The target is UPF0587 protein C2D10.03c from Schizosaccharomyces.

Target sequence: MGKFALNLNAELTGVKNLAPKDEESFYYAFKVQCSGCREIHDNAIEISRSETHSIPGSKGEANLIWTCKNCRKTCSFVIEGPFSPYNDSQETKKVLVLECRGCELVEFIPQGEWIANGAESNTLFDEIVLEDDWYDYDENASSEVSITNLEWSISKA

Starting binder sequence: NELEELEAQIDAFVAKHREHQDAYYDRFMAYYGAIIPFNPATFVPEEGVTLEDFEEFYNIKKRFMDLRKQQ

Co-folded model of the target and the binder:
């Protein structure tokens, strides 16, 4: 029924180009609220560009088809456009857009592995986990790096 | 097993009426648990939502929701 934007605000120290490690196969995890019964589901759903599913009774396709266990409303989710690498430390920026029908996105869970580069060194960090603050050391820059104070938000686009 | 049969009936109904799923669900929620229950005599049809079809949906979905409450 509508488009949702995933937004990020984080404090970047010594890194740039924060993004999912492998965007094509990455699974974005969200908690959702069914619009048919208003149930907020505690178990997150996972949406990936790598999946394409036909919508039963429709000519349409989506990255995920999900049926609410409480009311059986069929929901569909489409990732629109690429993930926008995050660079603007301490500024809220839109990083992903999804088209959702039958459900609303209520919370993003930053599971999986993320990738970034040293801001000046281009040192590769490709095993970043963001479920909490992330700290590391950039050998090529001889300095500590971090991604902290992460604030994910969801807005209607 | 009655629950599973109702799930299959709801899923089949939704697939048949996919383009109007929102209308069926919105109308159902307006009646389910309301002080004024569904009354066929006062039903006002809309695009893709006839009395006959809505009554079918209402009966299977109401039974499904009632059984889930007992779980």
């Amino acid at each position: 029924m509508g488009k949702f934007a995933l937004n990020l605000n984080a404090e970047l120290t010594g890194v740039k180009n924060l993004a999912p490690k492998d965007e094509e196969s990455f699974y974005y995890a969200f908690k959702v609220q069914c619009s048919g019964c208003r149930e907020i589901h505690d178990n997150a759903i996972e949406i990936s560009r790598s999946e394409t599913h036909s919508i039963p009774g429709s000519k349409g396709e989506a990255n995920l088809i999900w049926t609410c266990k409480n009311c059986r409303k069929t929901c569909s989710f489409v990732i629109e456009g690429p993930f926008s690498p995050y660079n603007d430390s301490q500024e809220t920026k839109k990083v992903l857009v999804l088209e959702c029908r039958g459900c609303e996105l209520v919370e993003f869970i930053p599971q999986g592995e993320w990738i970034a580069n040293g801001a000046e060194s281009n040192t590769l960090f490709d095993e970043i986990v963001l479920e909490d603050d992330w700290y590391d050391y950039d050998e090529n820059a001889s300095s500590e790096v971090s991604i902290t104070n992460l604030e994910w938000s969801i807005s209607k686009a | 097993n009655e629950l599973e049969e109702l799930e299959a009936q709801i899923d089949a109904f939704v697939a048949k009426h996919r383009e109007h799923q929102d209308a069926y669900y919105d109308r159902f929620m307006a009646y389910y648990g309301a002080i004024i229950p569904f009354n066929p005599a006062t039903f006002v049809p809309e695009e893709g939502v006839t009395l006959e079809d809505f009554e079918e949906f209402y009966n299977i979905k109401k039974r499904f929701m009632d059984l889930r409450k007992q779980q």

All structures and binding effects described here come from computation, not from measurement.

## Variant 1: Y25W/R68E

In the starting design, the first incumbent, binder Y25 on helix 2 lies against target C71, R72 and K73 and hydrogen-bonds to their backbone. Binder R68 on helix 3 contacts target N70 and hydrogen-bonds to it and to the K69 backbone.

With Y25W/R68E, the binder is predicted to bind much more weakly and is not kept. No reliable complex emerges. Tryptophan lacks the tyrosine hydroxyl and glutamate cannot donate hydrogen bonds as arginine does, so either replacement could be responsible.

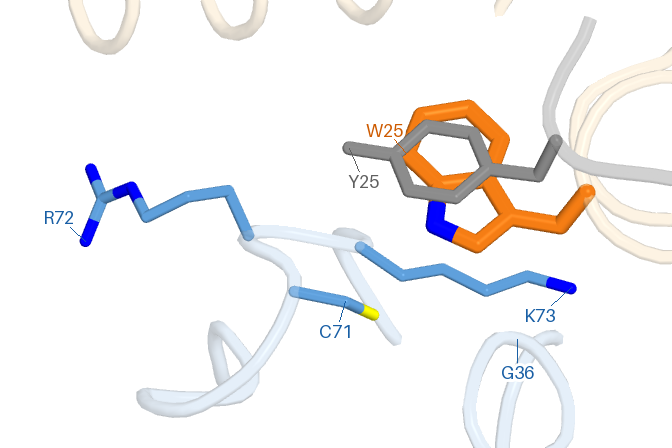
Y25W beside target G36, C71, R72 and K73, with the old side chain gray, the new one orange and target residues blue. Throughout, dashed lines are the polar contacts of just the one model drawn; the text counts only contacts that most of the models share.

## Variant 2: R18A/I35G

Both replacements fall in binder loops. R18 rests against target I55, G57 and T74, with hydrogen bonds to T74 and the P56 backbone. I35 has no lasting target contact.

This variant is predicted to bind more tightly and becomes the incumbent. A18 touches only target P56, binder A15 loses its contact with that proline, and G35 stays off the interface. The contacts do not explain the gain. Removing an arginine near a positively charged target surface may help, but the glycine could also contribute.

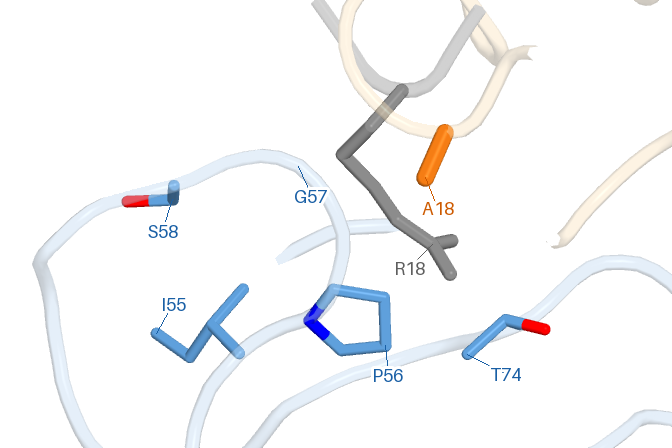
R18A with target I55, P56, G57, S58 and T74.

## Variant 3: A18I/Q21E

Binder A18 touches target P56. Q21, on helix 2, lies along target K73 and T74 and hydrogen-bonds to the T74 backbone.

Much weaker binding is predicted for A18I/Q21E, and the incumbent stays. The binder has no dependable placement. Branched isoleucine may fit poorly beside P56, and glutamate lacks the amide NH2 with which glutamine can donate to a backbone carbonyl.

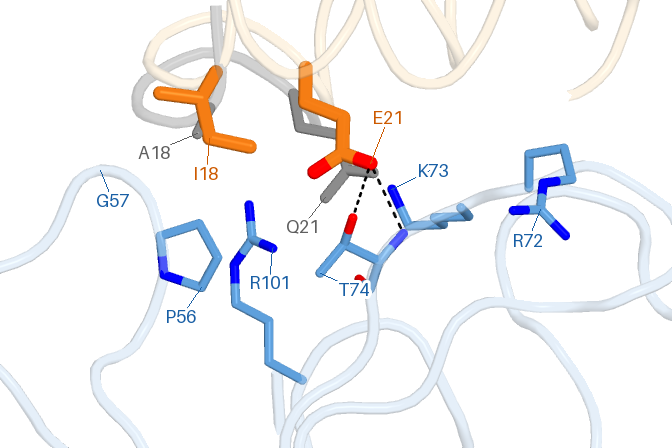
A18I/Q21E with target P56, G57, R72, K73, T74 and R101.

## Variant 4: G33H/A41E

Neither binder G33, on helix 2, nor A41, in a loop, makes steady contact with the target.

Predicted binding is about the same with G33H/A41E, which is not carried forward. Neither new side chain engages the target here, which probably accounts for the lack of change.

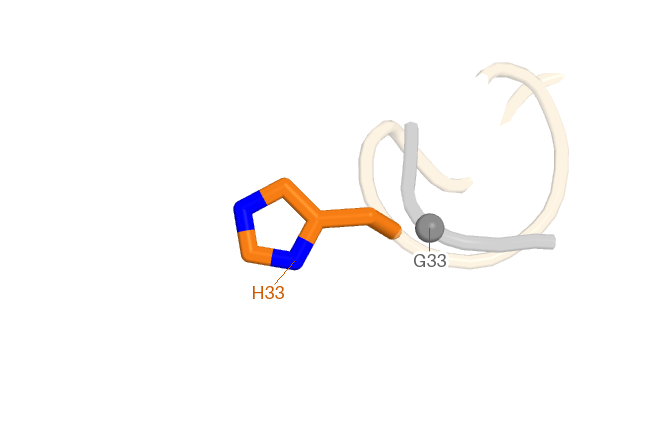
G33H, with no target residue near enough to be drawn.

## Variant 5: M65L/R68L

On binder helix 3, M65 contacts target C71, while R68 lies against N70 and hydrogen-bonds to the target's K69–N70 loop.

The double leucine variant is predicted to bind far more weakly and is dropped. Its position on the target is uncertain. Leucine cannot reproduce arginine's hydrogen bonds, a plausible cost, though its branching may also fit less well than flexible methionine at 65.

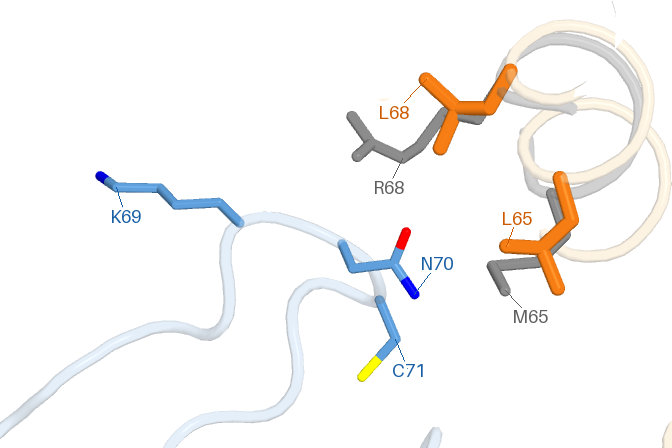
M65L/R68L next to target K69, N70 and C71.

## Variant 6: E7Q/E19G

Binder E7, on helix 1, rests against target R72, and the loop residue E19 touches target G57.

The prediction for E7Q/E19G is much weaker binding, leaving the incumbent in place. No trustworthy bound structure is available. Both replacements remove negative charge from a binder facing a basic patch, which may reduce attraction, and glycine could also loosen the loop.

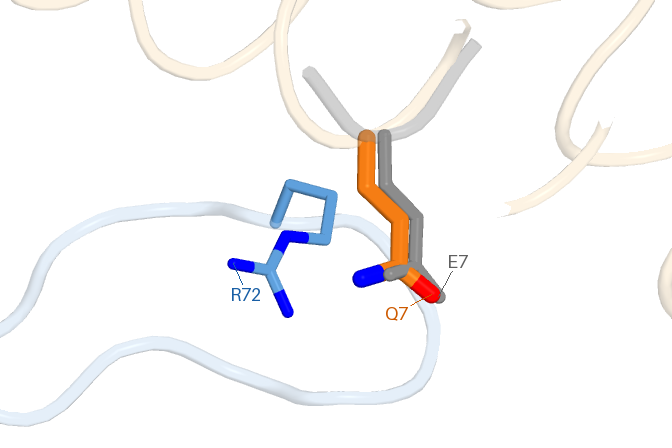
E7Q beside target R72.

## Variant 7: A18E/Q21N

A18E replaces the binder's small contact with target P56. Q21N shortens the side chain that runs along target K73 and T74 and bonds to the T74 backbone.

This pair is predicted to bind much more weakly and is set aside. The complex cannot be modelled with confidence. Asparagine keeps the amide but may not reach T74, while glutamate could be a poor neighbour for nonpolar P56.

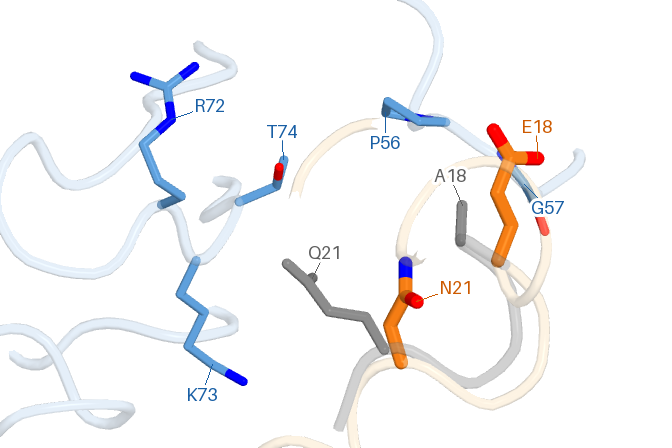
A18E/Q21N with target P56, G57, R72, K73 and T74.

## Variant 8: G33H/K61Q

Binder G33 has no steady target contact, and K61, on helix 3, leans against target C71.

Together, G33H/K61Q are predicted to make the binder bind much more tightly, and this becomes the incumbent. Q61 hydrogen-bonds to the C71 backbone, H33 contacts target C37, and binder M29 now packs against G36, C37 and C71. Binder M65 loses its packing on C71, and R68 its bond to the N70 backbone.

A neutral amide may suit this basic region better than lysine, letting helix 2 settle against the cysteines. G33H changed little alongside A41E, which points toward K61Q, but the two replacements may depend on each other.

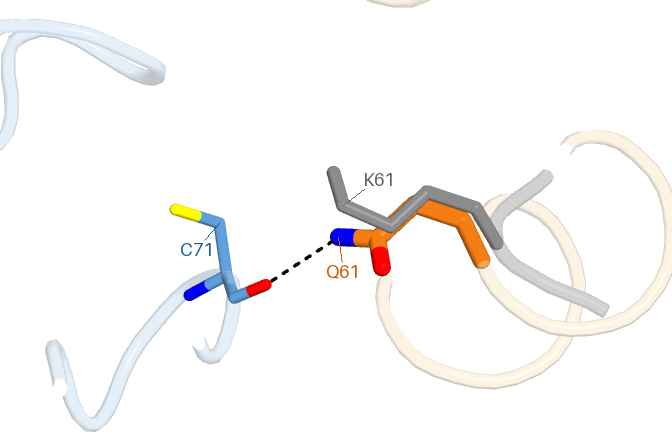
K61Q next to target C71.

## Variant 9: D11W/Y25D

Binder D11, on helix 1, forms a salt bridge with target R72. Y25 lies against C71 and K73 and hydrogen-bonds to the C71–K73 backbone.

D11W/Y25D is predicted to bind far more weakly, so the incumbent holds. No credible binding arrangement is found. Tryptophan cannot form the salt bridge, and aspartate lacks the ring and reach of tyrosine, so two central anchors probably go at once.

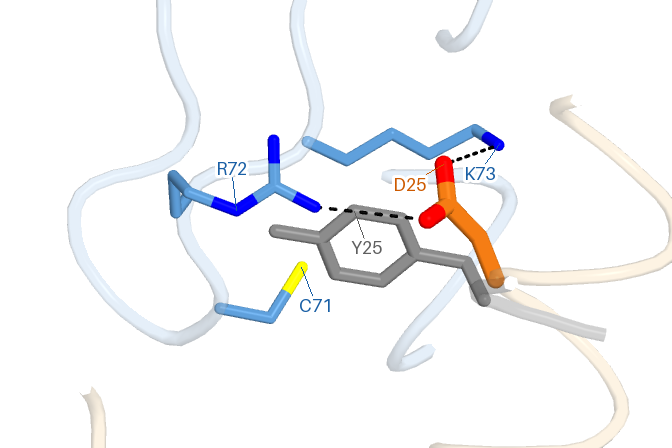
Y25D with target C71, R72 and K73.

## Variant 10: Y25F/H33M

Y25F removes the hydroxyl from the binder residue that bonds to the target's C71–K73 backbone. H33M replaces the ring touching target C37.

Binding is predicted to be weaker, and neither replacement is kept. F25 lies against C71, R72 and K73 but makes no hydrogen bonds, and M33 has no steady contact. Target C71 loses binder M29 and regains M65. The ring alone seems able to hold its place, with the hydroxyl adding grip, although losing H33 may share the blame.

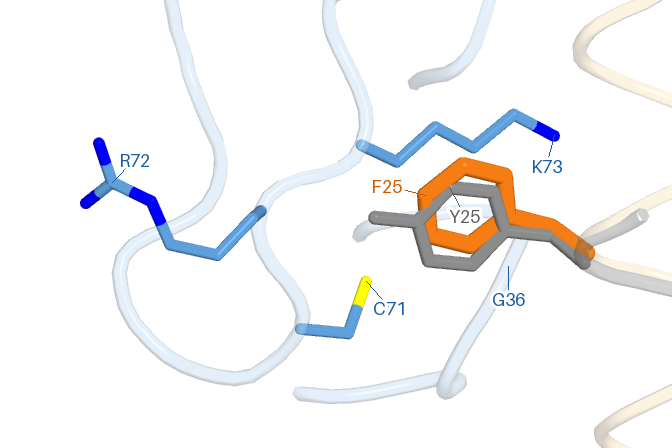
Y25F among target G36, C71, R72 and K73.

## Variant 11: D11N/D22E

Binder D11 is salt-bridged to target R72. D22, on helix 2, is salt-bridged to both K73 and R101.

This variant is predicted to bind more weakly than the incumbent, which remains. N11 keeps a hydrogen bond to R72, and E22 pairs only with K73. Binder E7 picks up a salt bridge to R72 and M65 touches C71, apparently without making up the difference. Aspartate's charge may matter at 11, and its length at 22.

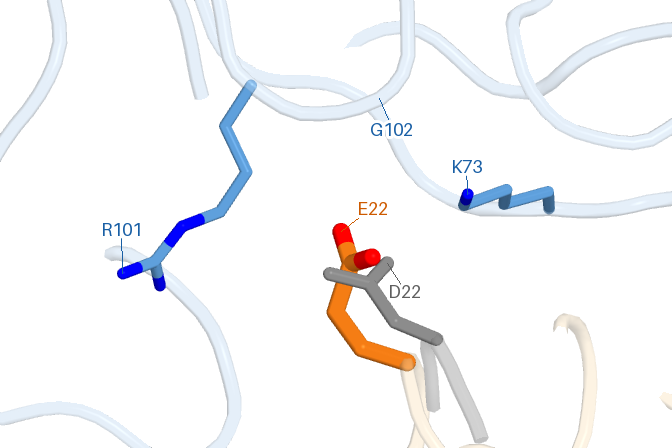
D22E with target K73, R101 and G102.

## Variant 12: Y25D/R68T

Binder Y25 packs and hydrogen-bonds along target C71–K73. R68 rests on N70 and bonds to the K69 backbone.

The variant is predicted to bind much more weakly and is discarded. D25 forms a salt bridge with K73, but the tyrosine's contacts vanish, and T68 only grazes N70. Binder Q21 also lets go of K73 and T74, while H33 gains a bond to the G36 backbone and M65 touches C71. A new charge pair seems a poor substitute for packing and backbone bonds.

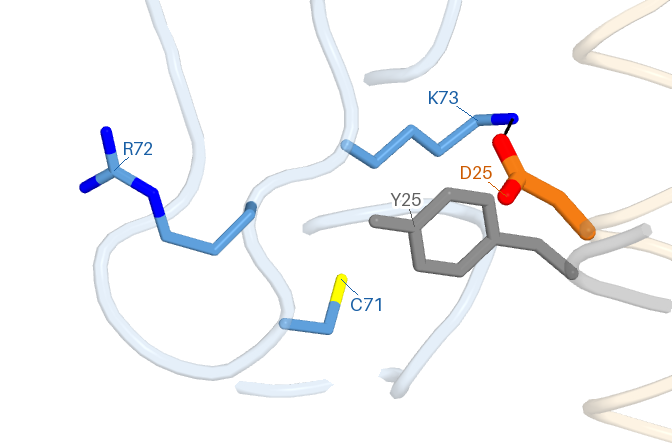
Y25D near target C71, R72 and K73.

## Variant 13: D11E/M29I

Binder D11 pairs with target R72, and M29, on helix 2, packs against G36, C37 and C71.

For D11E/M29I, predicted binding is far weaker, and the incumbent is unchanged. E11 has no steady contact despite keeping the charge. I29 retains G36 and C37 but misses C71, and binder H33 gains contact with target R38. Shorter, branched isoleucine probably cannot span both cysteines, which may compound the lost salt bridge.

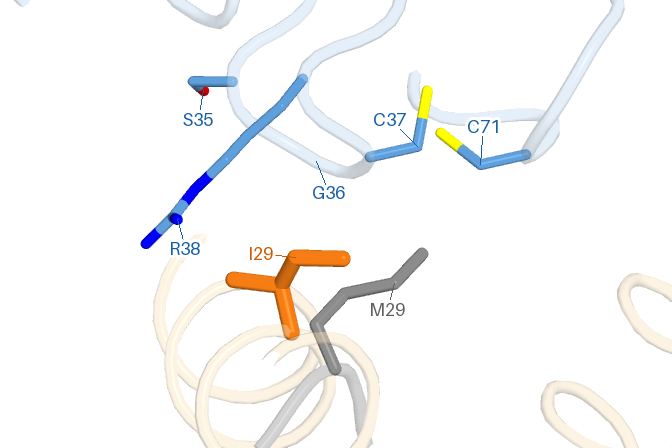
M29I with target S35, G36, C37, R38 and C71.

## Variant 14: D11N/M65N

D11N neutralizes the binder's salt-bridge partner for target R72. M65N replaces a methionine that only brushes target C37, N70 and C71.

The pair is predicted to bind much more weakly and is not adopted. It yields no reliable complex. D11N was less costly alongside D22E, so M65N may add damage, perhaps because asparagine favors a helix less than methionine does.

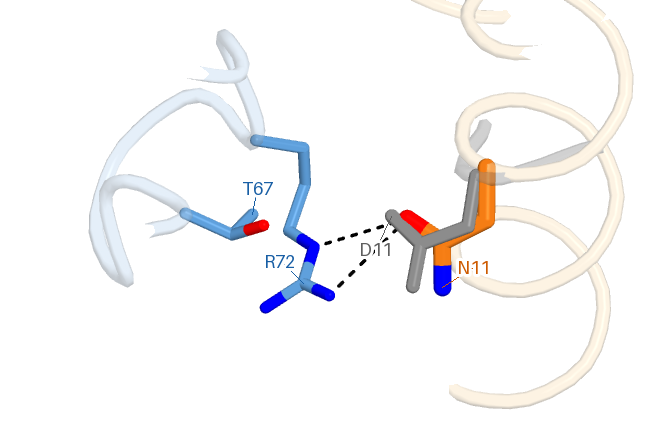
D11N beside target T67 and R72.

## Variant 15: I10T/D11E

These neighbours on binder helix 1 both engage target R72, I10 by packing and D11 through a salt bridge.

A large drop in binding strength is predicted, and the incumbent stands. T10 still touches R72, but E11 does not. Binder D22 loses R101 and R68 loses its packing on N70, while A18 gains G57. With a smaller, more polar residue at 10 and no salt bridge from 11, the hold on R72 probably slackens enough to shift the binder.

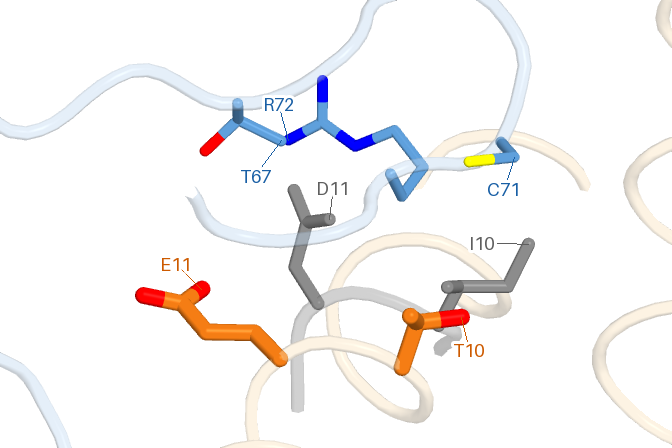
I10T/D11E with target T67, C71 and R72.

## Variant 16: V14L/Q21D

Binder V14, on helix 1, makes only glancing contact with target R72 and T74. Q21 lies along K73 and T74 and bonds to the T74 backbone.

V14L/Q21D is predicted to bind more weakly and is left behind. L14 merely grazes R72, and D21 trades the glutamine's contacts for a salt bridge to R101. As with the other replacements at 21, losing the backbone bond is a likely cost.

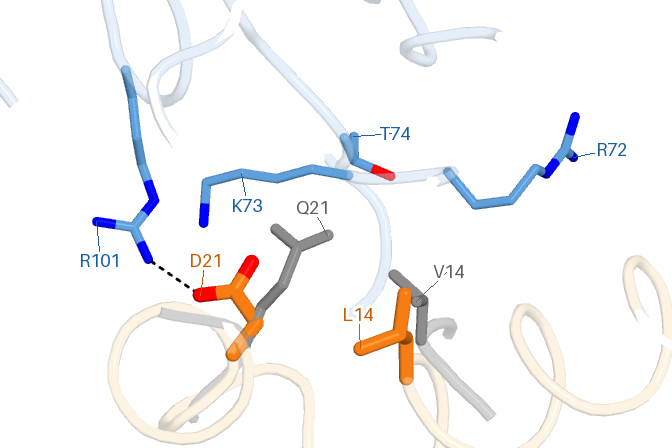
V14L/Q21D with target R72, K73, T74 and R101.

## Variant 17: M29Q/R68Y

Binder M29 covers target G36, C37 and C71, while R68 contacts N70 and hydrogen-bonds to the K69 backbone.

Weaker binding is predicted here, so the incumbent is retained. Q29 only skims target S35–R38, and Y68 lies against K69 and N70 without a hydrogen bond. Binder Y25 gains contact with G36, and M65 with C71. The cysteine patch seems to prefer nonpolar methionine to an amide, though the lost bond at 68 may count too.

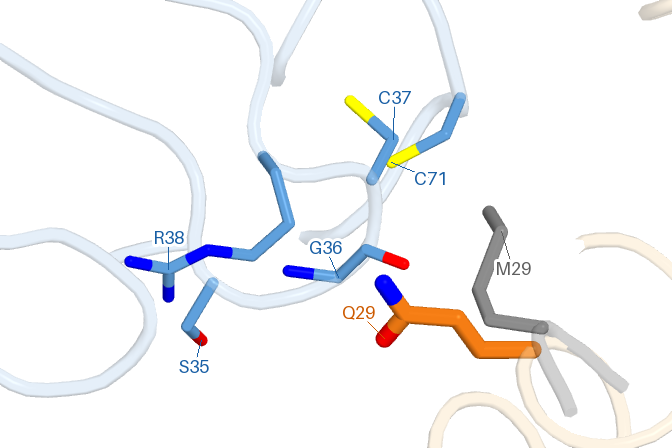
M29Q beside target S35, G36, C37, R38 and C71.

## Variant 18: E7D/Q61E

Binder E7 lies against target R72, and Q61 hydrogen-bonds to the C71 backbone.

With E7D/Q61E, the design is predicted to bind far more weakly and is not taken forward. Its placement is unreliable. Glutamate at 61 cannot donate to a backbone carbonyl, and aspartate at 7 may fall short of R72. Extra negative charge does not appear to be enough by itself.

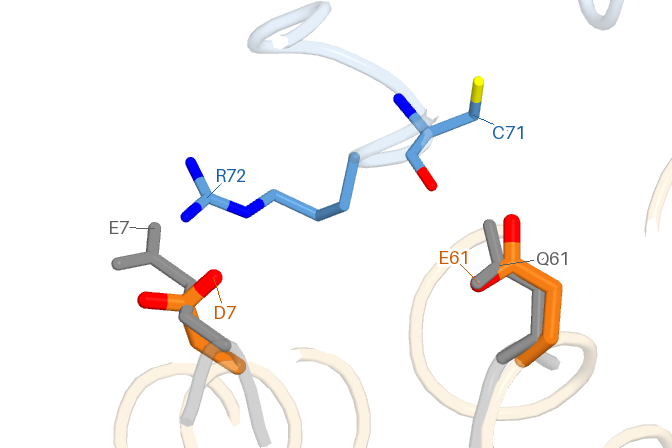
E7D/Q61E with target C71 and R72.

## Variant 19: D11E/V14Q

Binder D11 forms its salt bridge with target R72, and V14 lightly brushes R72 and T74.

This variant is predicted to bind about as tightly as the incumbent and does not displace it. E11 again loses R72, but Q14 hydrogen-bonds to the backbone of R72 and T74 and rests against K73. Elsewhere, binder A15, A18 and M65 gain contacts with P56, G57 and C71 respectively, while Q21 loses its packing on T74 and D22 loses R101. The other D11E variants fared much worse, so Q14 may be compensating, although V14Q is never tried alone.

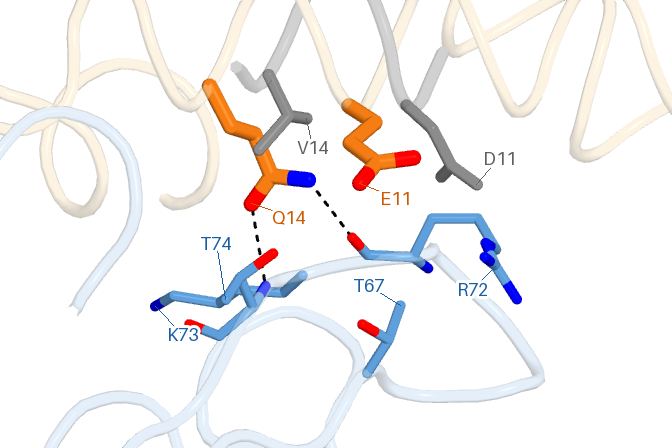
D11E/V14Q with target T67, R72, K73 and T74.

## Final design and target preferences

The best design is variant 8, which carries R18A/G33H/I35G/K61Q. It is predicted to bind much more tightly than the starting design, with a confidently modelled interface.

Final binder sequence: NELEELEAQIDAFVAKHAEHQDAYYDRFMAYYHAGIPFNPATFVPEEGVTLEDFEEFYNIQKRFMDLRKQQ

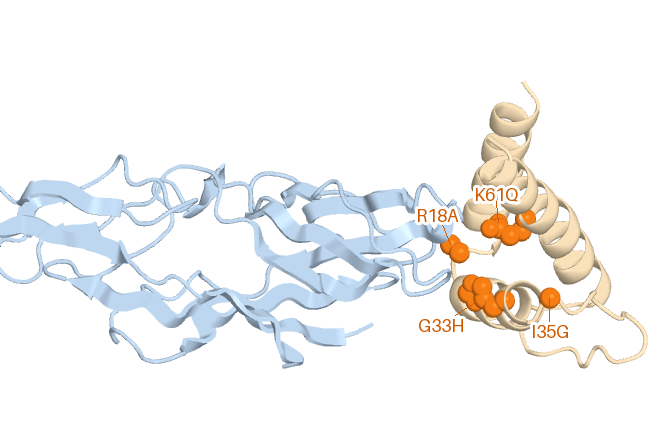
The final complex, with the target pale blue, the binder pale orange and side chains that differ from the start as orange spheres.

Replacements always came in pairs, so the preferences at single positions are inferences. The predictions favor a binder that hydrogen-bonds to the target's exposed backbone from K69 to T74. Binder Y25 is central, with a ring for packing and a hydroxyl for bonding. Around it, the predictions favor glutamine at 21 and 61 and arginine at 68, all long hydrogen-bond donors. Glutamine at 14 is a possible addition.

The target's basic side chains appear to want precisely placed acids: binder D11 for R72, supported by E7 and nonpolar I10, and binder D22 for K73 and R101. The patch of target G36, C37 and C71 favors flexible, nonpolar M29 with H33 alongside, and a small alanine at binder position 18 suffices beside P56.

The predictions argue against trading backbone hydrogen bonds for new salt bridges, neutralizing or resizing the interface acids, and putting branched or polar side chains at 29. Even conservative replacements, such as aspartate to glutamate, can lose the contact a position provides.